The target is an unannotated protein from an Actinomycetota bacterium.

Target sequence: MTAIAIDYGAVRIGVAREIAGTGMVAPLATVPPAEFESKLNEWIAEYGITEVYVGLPKSLSGAAGKQATVVSVWASELAKKYSSLNWYWVDERLTSVIAGRELSGMGKSTKEQRKIVDAYAAMLILEQAILQRDNEGVASAEIIE

Starting minibinder sequence: ESKRERFARAAEKIYRRKPIPSIDERMKREYLEDIRRGRRSRGVTLFVFLLLIRADDDDDDDARLYRLLLQ

In silico complex, binder last:
């Protein structure tokens, strides 16, 4: 009964979760891809995860297309392995850019800003997914096969 | 008192201690009301996140309550 969102990256995966009873989202973790499944198993047990939303960086150019391909393979493999969960794509083409712009005036170092932007980007993905789910129903979401 | 009301009250106290320059008093009031009503928006999400960053730097009772309510 809890949704999470994933902002995939080759170095770090950002994760946010829905906070039951509040209508809010919060950052959950930032982990290397190698640690993600172990953490996912813990979160399923702890929070009763039922829905997973994965950001898909749909490309306006060929370079972003390579990243979308990497994310697609990664997410499809996990969706098959964790088929008891419902896995959905979320269009995130501008999420990281928006997060960076909204946070740019915060006076943080470049390294701290990247960590903050990653955590916030996962929250934006989840907020977008929940808003669509609540307004249009789960059937409107693009399923990860 | 509801979880949303407790959260909004803690959020307001954190804001008053160290206001967010990009979020003025009118925006703050709107976002706190949205939280109380359970209304979602990107502005509310950014507001909640920026206050979490401020709460992570603090050890007072209000900061601890805010972090706990987000868990």
């Amino acid at each position: 009964m809890t949704a999470i969102a994933i902002d995939y990256g080759a170095v770090r995966i950002g994760v946010a979760r829905e906070i039951a009873g509040t209508g809010m989202v919060a950052p959950l973790a930032t982990v290397p891809p190698a640690e993600f499944e172990s953490k996912l198993n813990e979160w399923i047990a702890e929070y009763g995860i039922t829905e997973v939303y994965v950001g898909l960086p749909k490309s306006l150019s060929g370079a972003a297309g390579k990243q979308a391909t990497v994310v697609s393979v990664w997410a499809s493999e996990l969706a098959k392995k964790y088929s008891s969960l419902n896995w959905y794509w979320v269009d995130e083409r501008l999420t990281s850019v928006i997060a960076g712009r909204e946070l740019s005036g915060m006076g943080k170092s470049t390294k701290e800003q990247r960590k903050i932007v990653d955590a916030y980007a996962a929250m934006l993905i989840l907020e977008q997914a929940i808003l669509q789910r609540d307004n249009e129903g789960v059937a409107s979401a693009e399923i990860i096969e | 008192e509801s979880k949303r009301e407790r959260f909004a009250r803690a959020a307001e106290k954190i804001y008053r201690r160290k206001p967010i320059p990009s979020i003025d008093e009118r925006m703050k009031r709107e976002y706190l009301e949205d939280i109380r009503r359970g209304r979602r928006s990107r502005g509310v999400t950014l507001f909640v996140f920026l206050l979490l960053i401020r709460a992570d730097d603090d050890d007072d009772d209000d900061a601890r309550l805010y972090r706990l309510l987000l868990q």

All structures and outcomes below are computed predictions, untested by experiment.

## Mutant 1

Status of R42H and I53M: predicted affinity is greatly improved over the starting design. In binder helix 3, R42 forms a salt bridge with target E102, whereas H42 hydrogen-bonds through its side chain to both E102 and E127. Binder I53 touches only target I116, while the longer M53 also reaches M106, Q113 and V117. Either change could explain the gain, and both enter the working design.

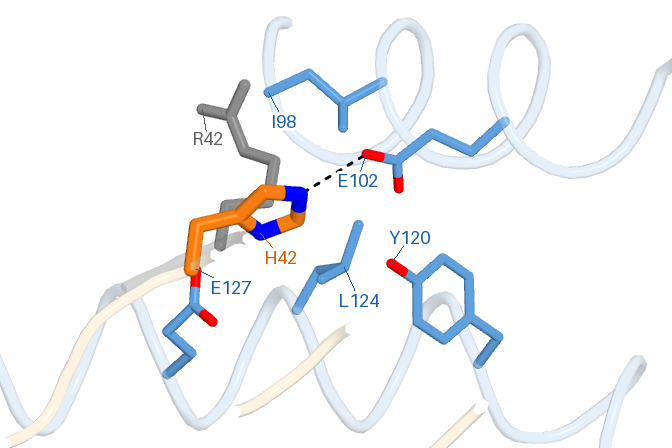
R42H, with the old side chain gray, the new one orange, and target residues including E102 and E127 blue. Here and below, any dashes link polar atoms that lie close in one sampled model; the description keeps to bonds found in a majority of the models.

## Mutant 2

Following G38K and Q71E, the binder is predicted to bind far more weakly than the working design. Binder loop residue G38 grazes target T22, and the backbone of binder Q71 hydrogen-bonds to target R17. The mutant has no reliable bound structure, leaving the cause unclear.

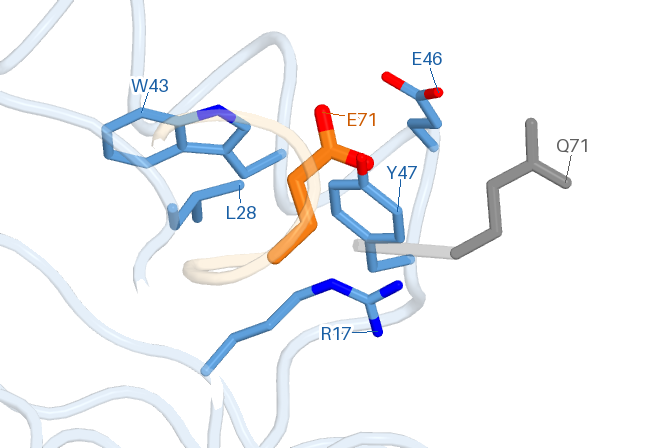
Q71E overlaid on the earlier pose, near target R17 and E46.

## Mutant 3

I35Y with Y66L appears highly detrimental to predicted binding. I35 in binder helix 2 rests against target M24, while Y66 in helix 4 makes no lasting target contact. The mutant cannot be placed confidently, though crowding by the larger Y35 is one possible cause.

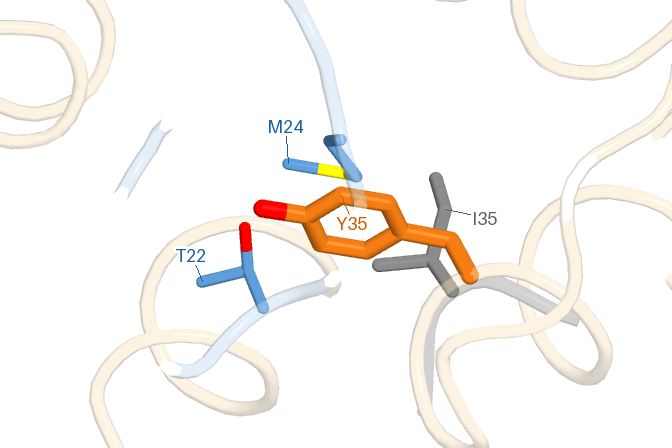
I35Y overlaid on the earlier pose, beside target T22 and M24.

## Mutant 4

The F49Y/Y66F mutant is expected to bind much less tightly than the working design. In binder helix 3, either ring at 49 sits among target L103, M106, I116, V117, Y120 and M123, and binder position 66 still lacks steady contacts. Burying a hydroxyl in this largely nonpolar pocket is a plausible cost.

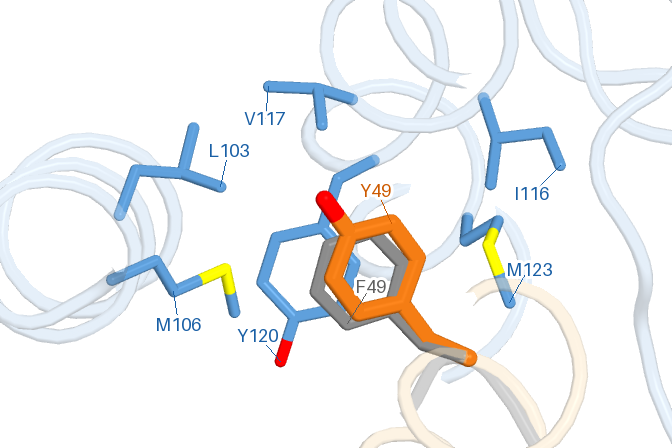
F49Y among target L103, I116, Y120 and M123.

## Mutant 5

With R40N and Q71W, the modelled binder appears to bind less tightly. Binder loop residue N40 keeps the hydrogen bond to target G23 but loses arginine's salt bridges to E18 and D134. Terminal W71 gives up the backbone bond to target R17. These polar losses probably contribute.

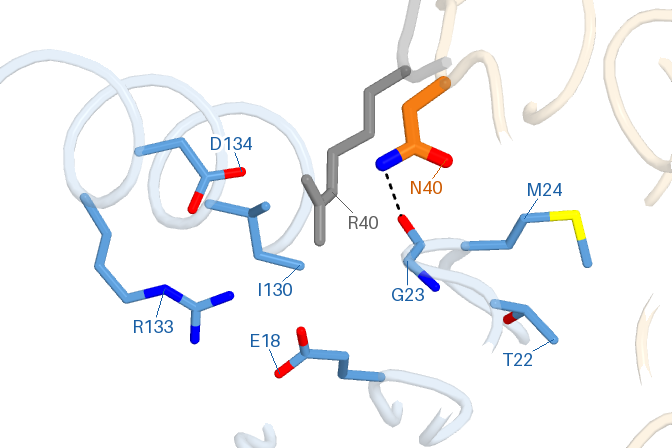
R40N near target E18, G23 and D134.

## Mutant 6

Status of V48I and D56A: predicted affinity is improved. In binder helix 3, I48 packs against target M24, which valine only brushes. D56 has no steady contact, but A56 meets target E112 and Q113, and binder D57 gains a hydrogen bond to target T110. Fuller packing and removal of a negative charge near target E112 may both help. Both mutations join the working design.

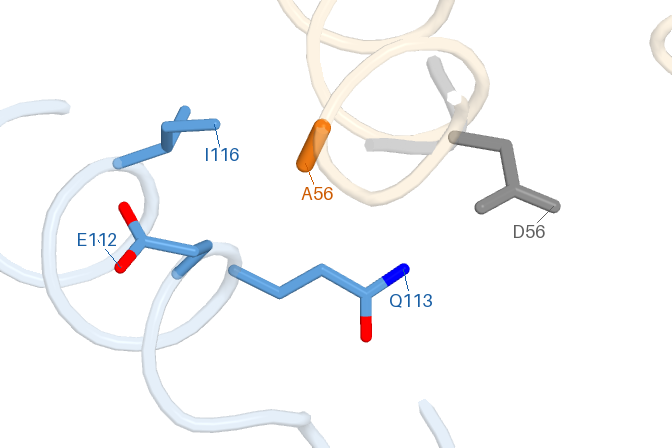
D56A near target E112 and Q113, with the old binder overlaid on the new pose.

## Mutant 7

Following R4E and L70F, computed binding is far weaker. In the working design, R4 in helix 1 hydrogen-bonds to the backbone of target T22, and L70 in helix 4 lies against target I19 and A26. No dependable pose emerges, but glutamate cannot replace arginine as a donor, and phenylalanine may fit poorly.

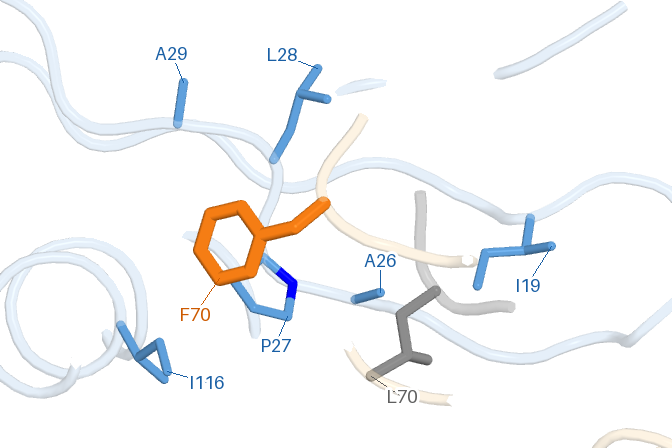
L70F overlaid on the earlier pose, near target I19 and A26.

## Mutant 8

F49W with L69Q appears very harmful to modelled binding. Binder F49 occupies the nonpolar pocket, whereas L69 in helix 4 only skims target I19. The mutant's placement is uncertain, but tryptophan may be too large for the pocket.

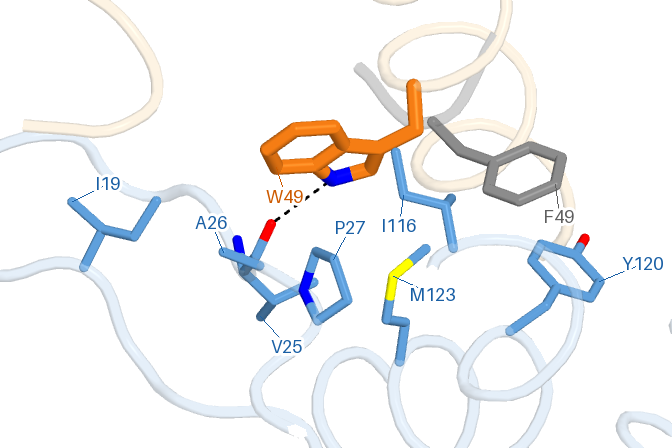
F49W near target I116, Y120 and M123.

## Mutant 9

The H42R/I48V mutant is predicted to bind much less tightly than the working design. Both mutations restore starting residues. Binder R42 lacks histidine's side-chain hydrogen bonds to target E102 and E127, and V48 hardly reaches target M24. This supports the H42 and I48 pair without separating their contributions.

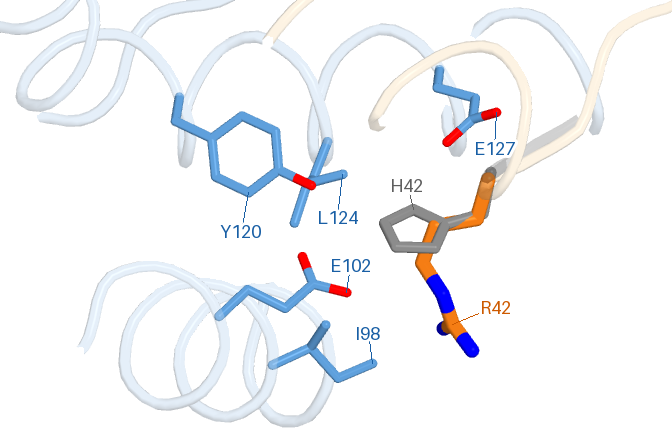
H42R near target I98, E102 and E127.

## Mutant 10

With H42N and A56L, the modelled binder appears to bind far less tightly. Binder N42 loses the bonds to both target glutamates, suggesting that polarity alone is insufficient. Binder L56 loses alanine's packing against target E112 and Q113, and neighboring D57 loses its hydrogen bond to target T110.

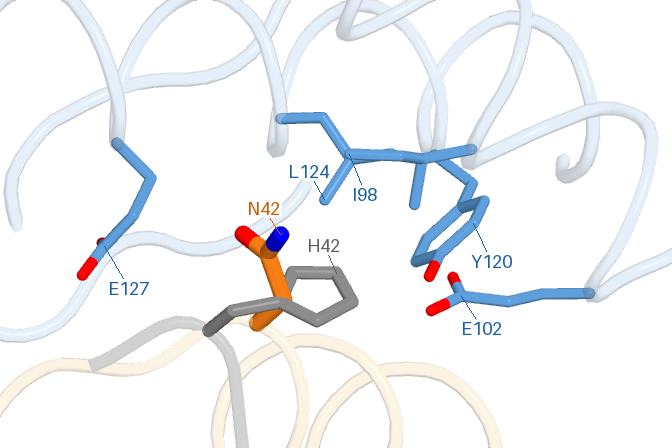
H42N near target E102, L124 and E127.

## Mutant 11

Status of I35Y and D57L: predicted affinity is sharply diminished. Leucine cannot reproduce the side-chain hydrogen bond from binder loop residue D57 to target T110, and Y35 again adds bulk near target M24. Without a reliable pose, either explanation is tentative.

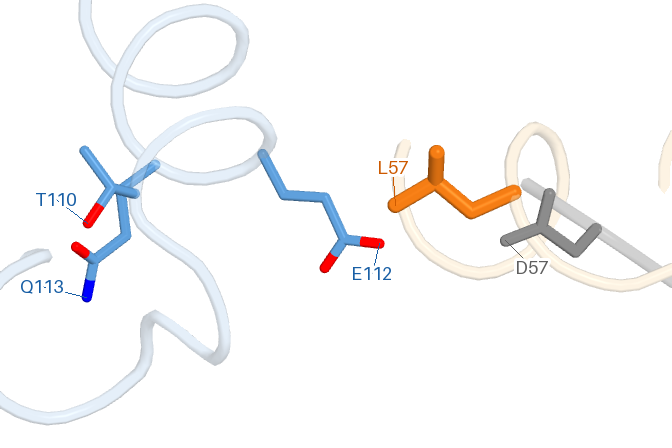
D57L near target T110, E112 and Q113.

## Mutant 12

Following M53S and L70A, the binder is expected to bind far more weakly. Binder M53 lies against target Q113, I116 and V117, and binder L70 against target I19 and A26. No confident complex results, plausibly because shortening both side chains removes nonpolar surface at two sites.

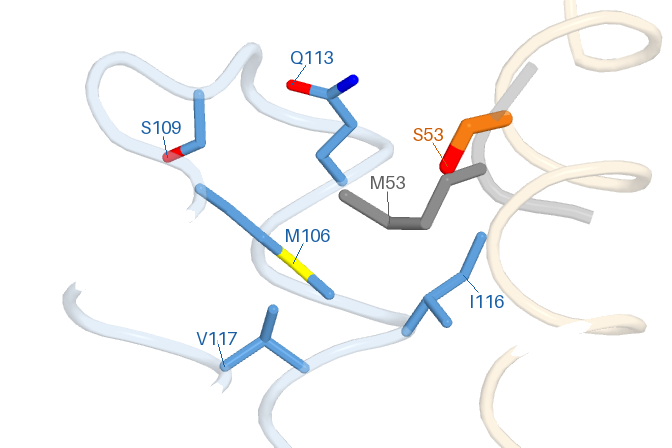
M53S near target Q113, I116 and V117.

## Mutant 13

I35Y with L52F appears strongly detrimental to computed binding. Both rings add contacts: binder Y35 with target T22, and F52 in helix 3 with target A26. However, binder F7 leaves target M24, and binder R40 loses its bond to target G23. The extra bulk may displace more useful interactions.

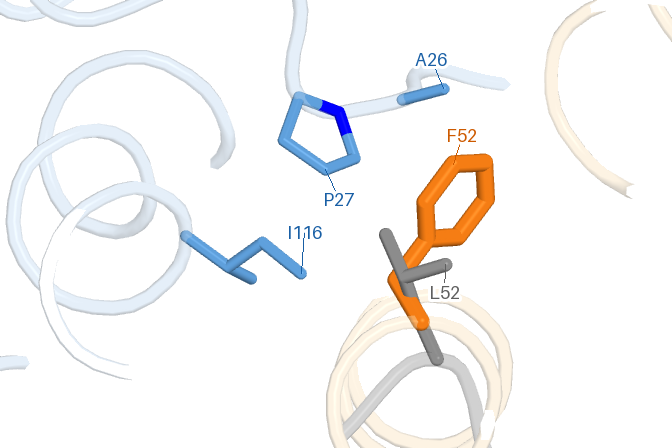
L52F near target A26, P27 and I116.

## Mutant 14

The L50Q/D57F mutant is expected to bind much less tightly than the working design. In binder helix 3, Q50 loses leucine's faint contact with target M106. Binder F57 touches target T110 and Q113 but makes no hydrogen bond, suggesting that packing may be a poor substitute here.

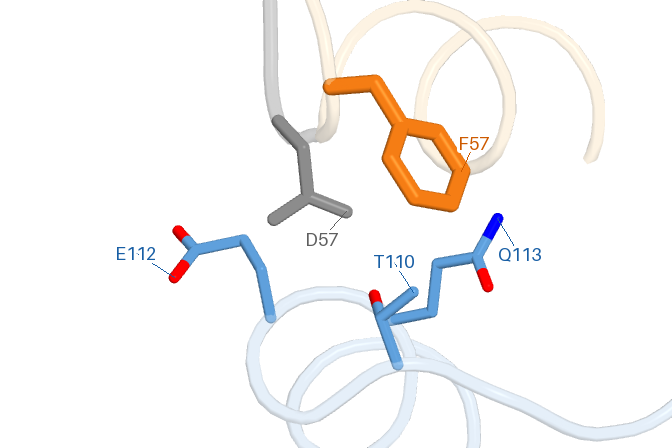
D57F near target T110 and Q113.

## Mutant 15

With L52P and A56V, predicted binding is far weaker. Binder L52 contacts target P27 and I116, and binder A56 sits against target E112 and Q113. The mutant finds no convincing pose. Proline disrupts helices and valine suits them less than alanine, so binder helix 3 may be distorted.

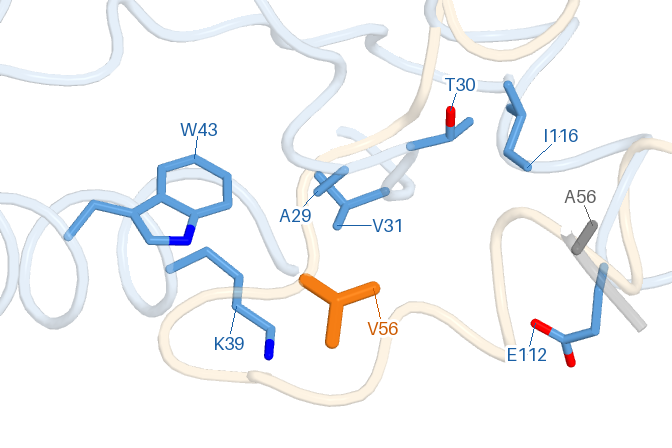
A56V overlaid on the earlier pose, near target E112 and I116.

## Mutant 16

Status of R40L and Q71Y: computed affinity is greatly diminished. Binder L40 packs against target M24, E127, I130 and L131 but forfeits arginine's salt bridges and its bond to G23. Binder H42 also loses its bond to target E127. Since Y71 keeps the backbone bond to target R17, R40L is the likelier cause.

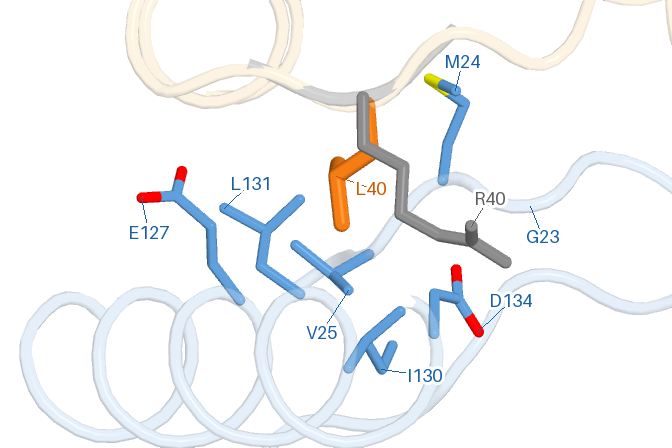
R40L near target G23, I130 and D134.

## Mutant 17

Following L52A and M53I, the binder is predicted to bind more strongly. Both new side chains still touch target I116, although A52 gives up target P27 and I53 gives up V117. Binder L70 now reaches P27, while binder F7 and L46 gain target I19 and Y120, respectively. The smaller A52 may let the surfaces settle together, but its effect is not isolated. Both mutations enter the working design.

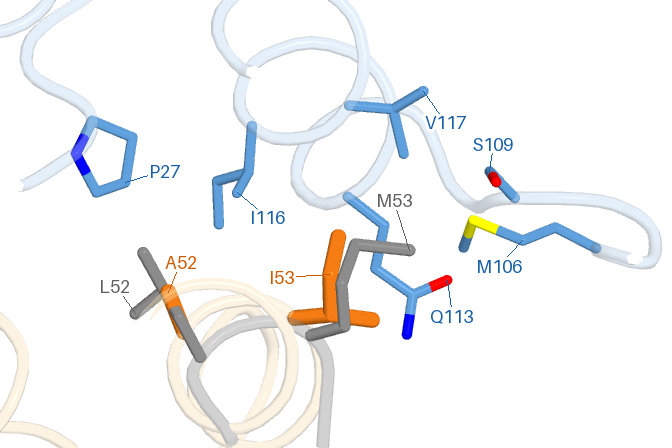
M53I and L52A near target P27, Q113 and I116.

## Mutant 18

F7E with I53F appears highly detrimental to predicted binding. In binder helix 1, E7 loses phenylalanine's packing against target I19 and M24. Binder R4 and R40 also lose their bonds to the target backbone. F53 reaches more target residues but leaves I116. Placing a charge at the nonpolar patch by helix 1 is a likely contributor.

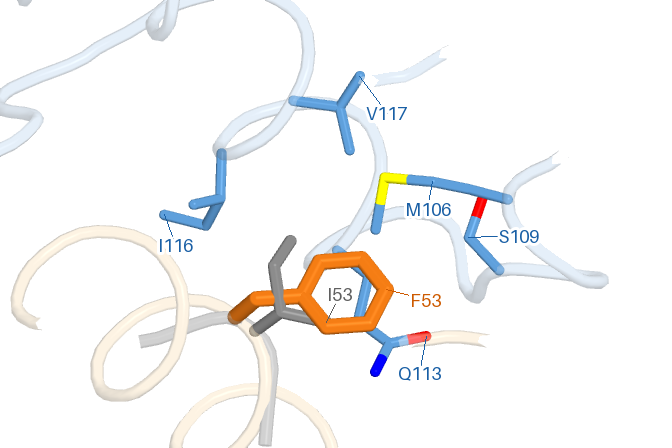
I53F near target M106, Q113 and V117.

## Mutant 19

The R4S/T45G mutant is predicted to bind much less tightly than the working design. It removes the binder side chains that hydrogen-bond to target T22 and E127, respectively, and has no reliable pose. Glycine may also loosen binder helix 3.

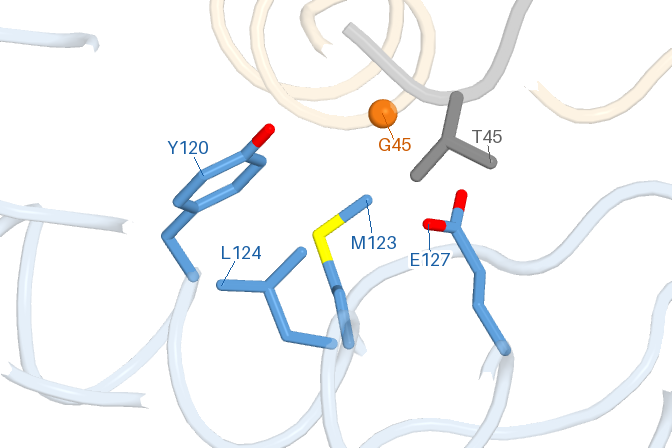
T45G near target M123 and E127.

## What the target favors

The best design is mutant 17, which carries R42H, V48I, L52A and D56A relative to the start. It has a confidently modelled interface and far better predicted binding than the starting design.

Final sequence: ESKRERFARAAEKIYRRKPIPSIDERMKREYLEDIRRGRRSHGVTLFIFLLAIRAADDDDDDARLYRLLLQ

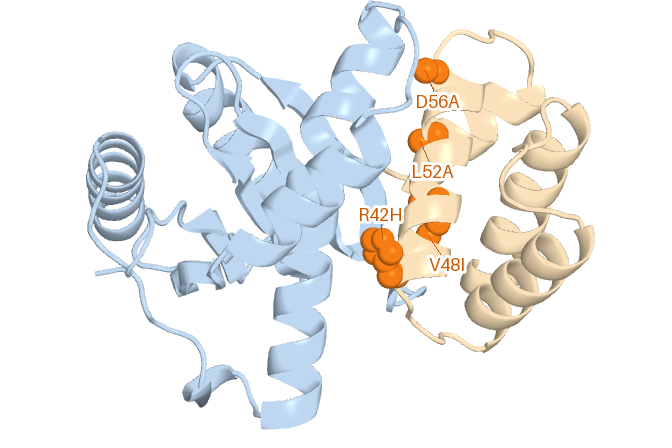
The final complex, with the target pale blue, the binder pale orange and side chains that differ from the start as orange spheres.

The predictions favor an interface centered on binder helix 3, although paired mutations make each individual preference an inference. Binder F49 fills the nonpolar pocket around target I116, Y120 and M123, with I53 alongside. Binder F7, I35 and I48 cover target M24, and L70 covers target A26 and P27. Small alanines suit binder positions 52 and 56.

The favored polar contacts join binder H42 to target E102 and E127, T45 to target E127, R40 to target G23 and D134, R4 to target T22, and D57 to target T110. The predictions argue against trading these bonds for nonpolar packing, adding bulk at binder positions 35, 49, 52 or 56, placing acidic residues at 7 or 56, or introducing proline or glycine into helix 3.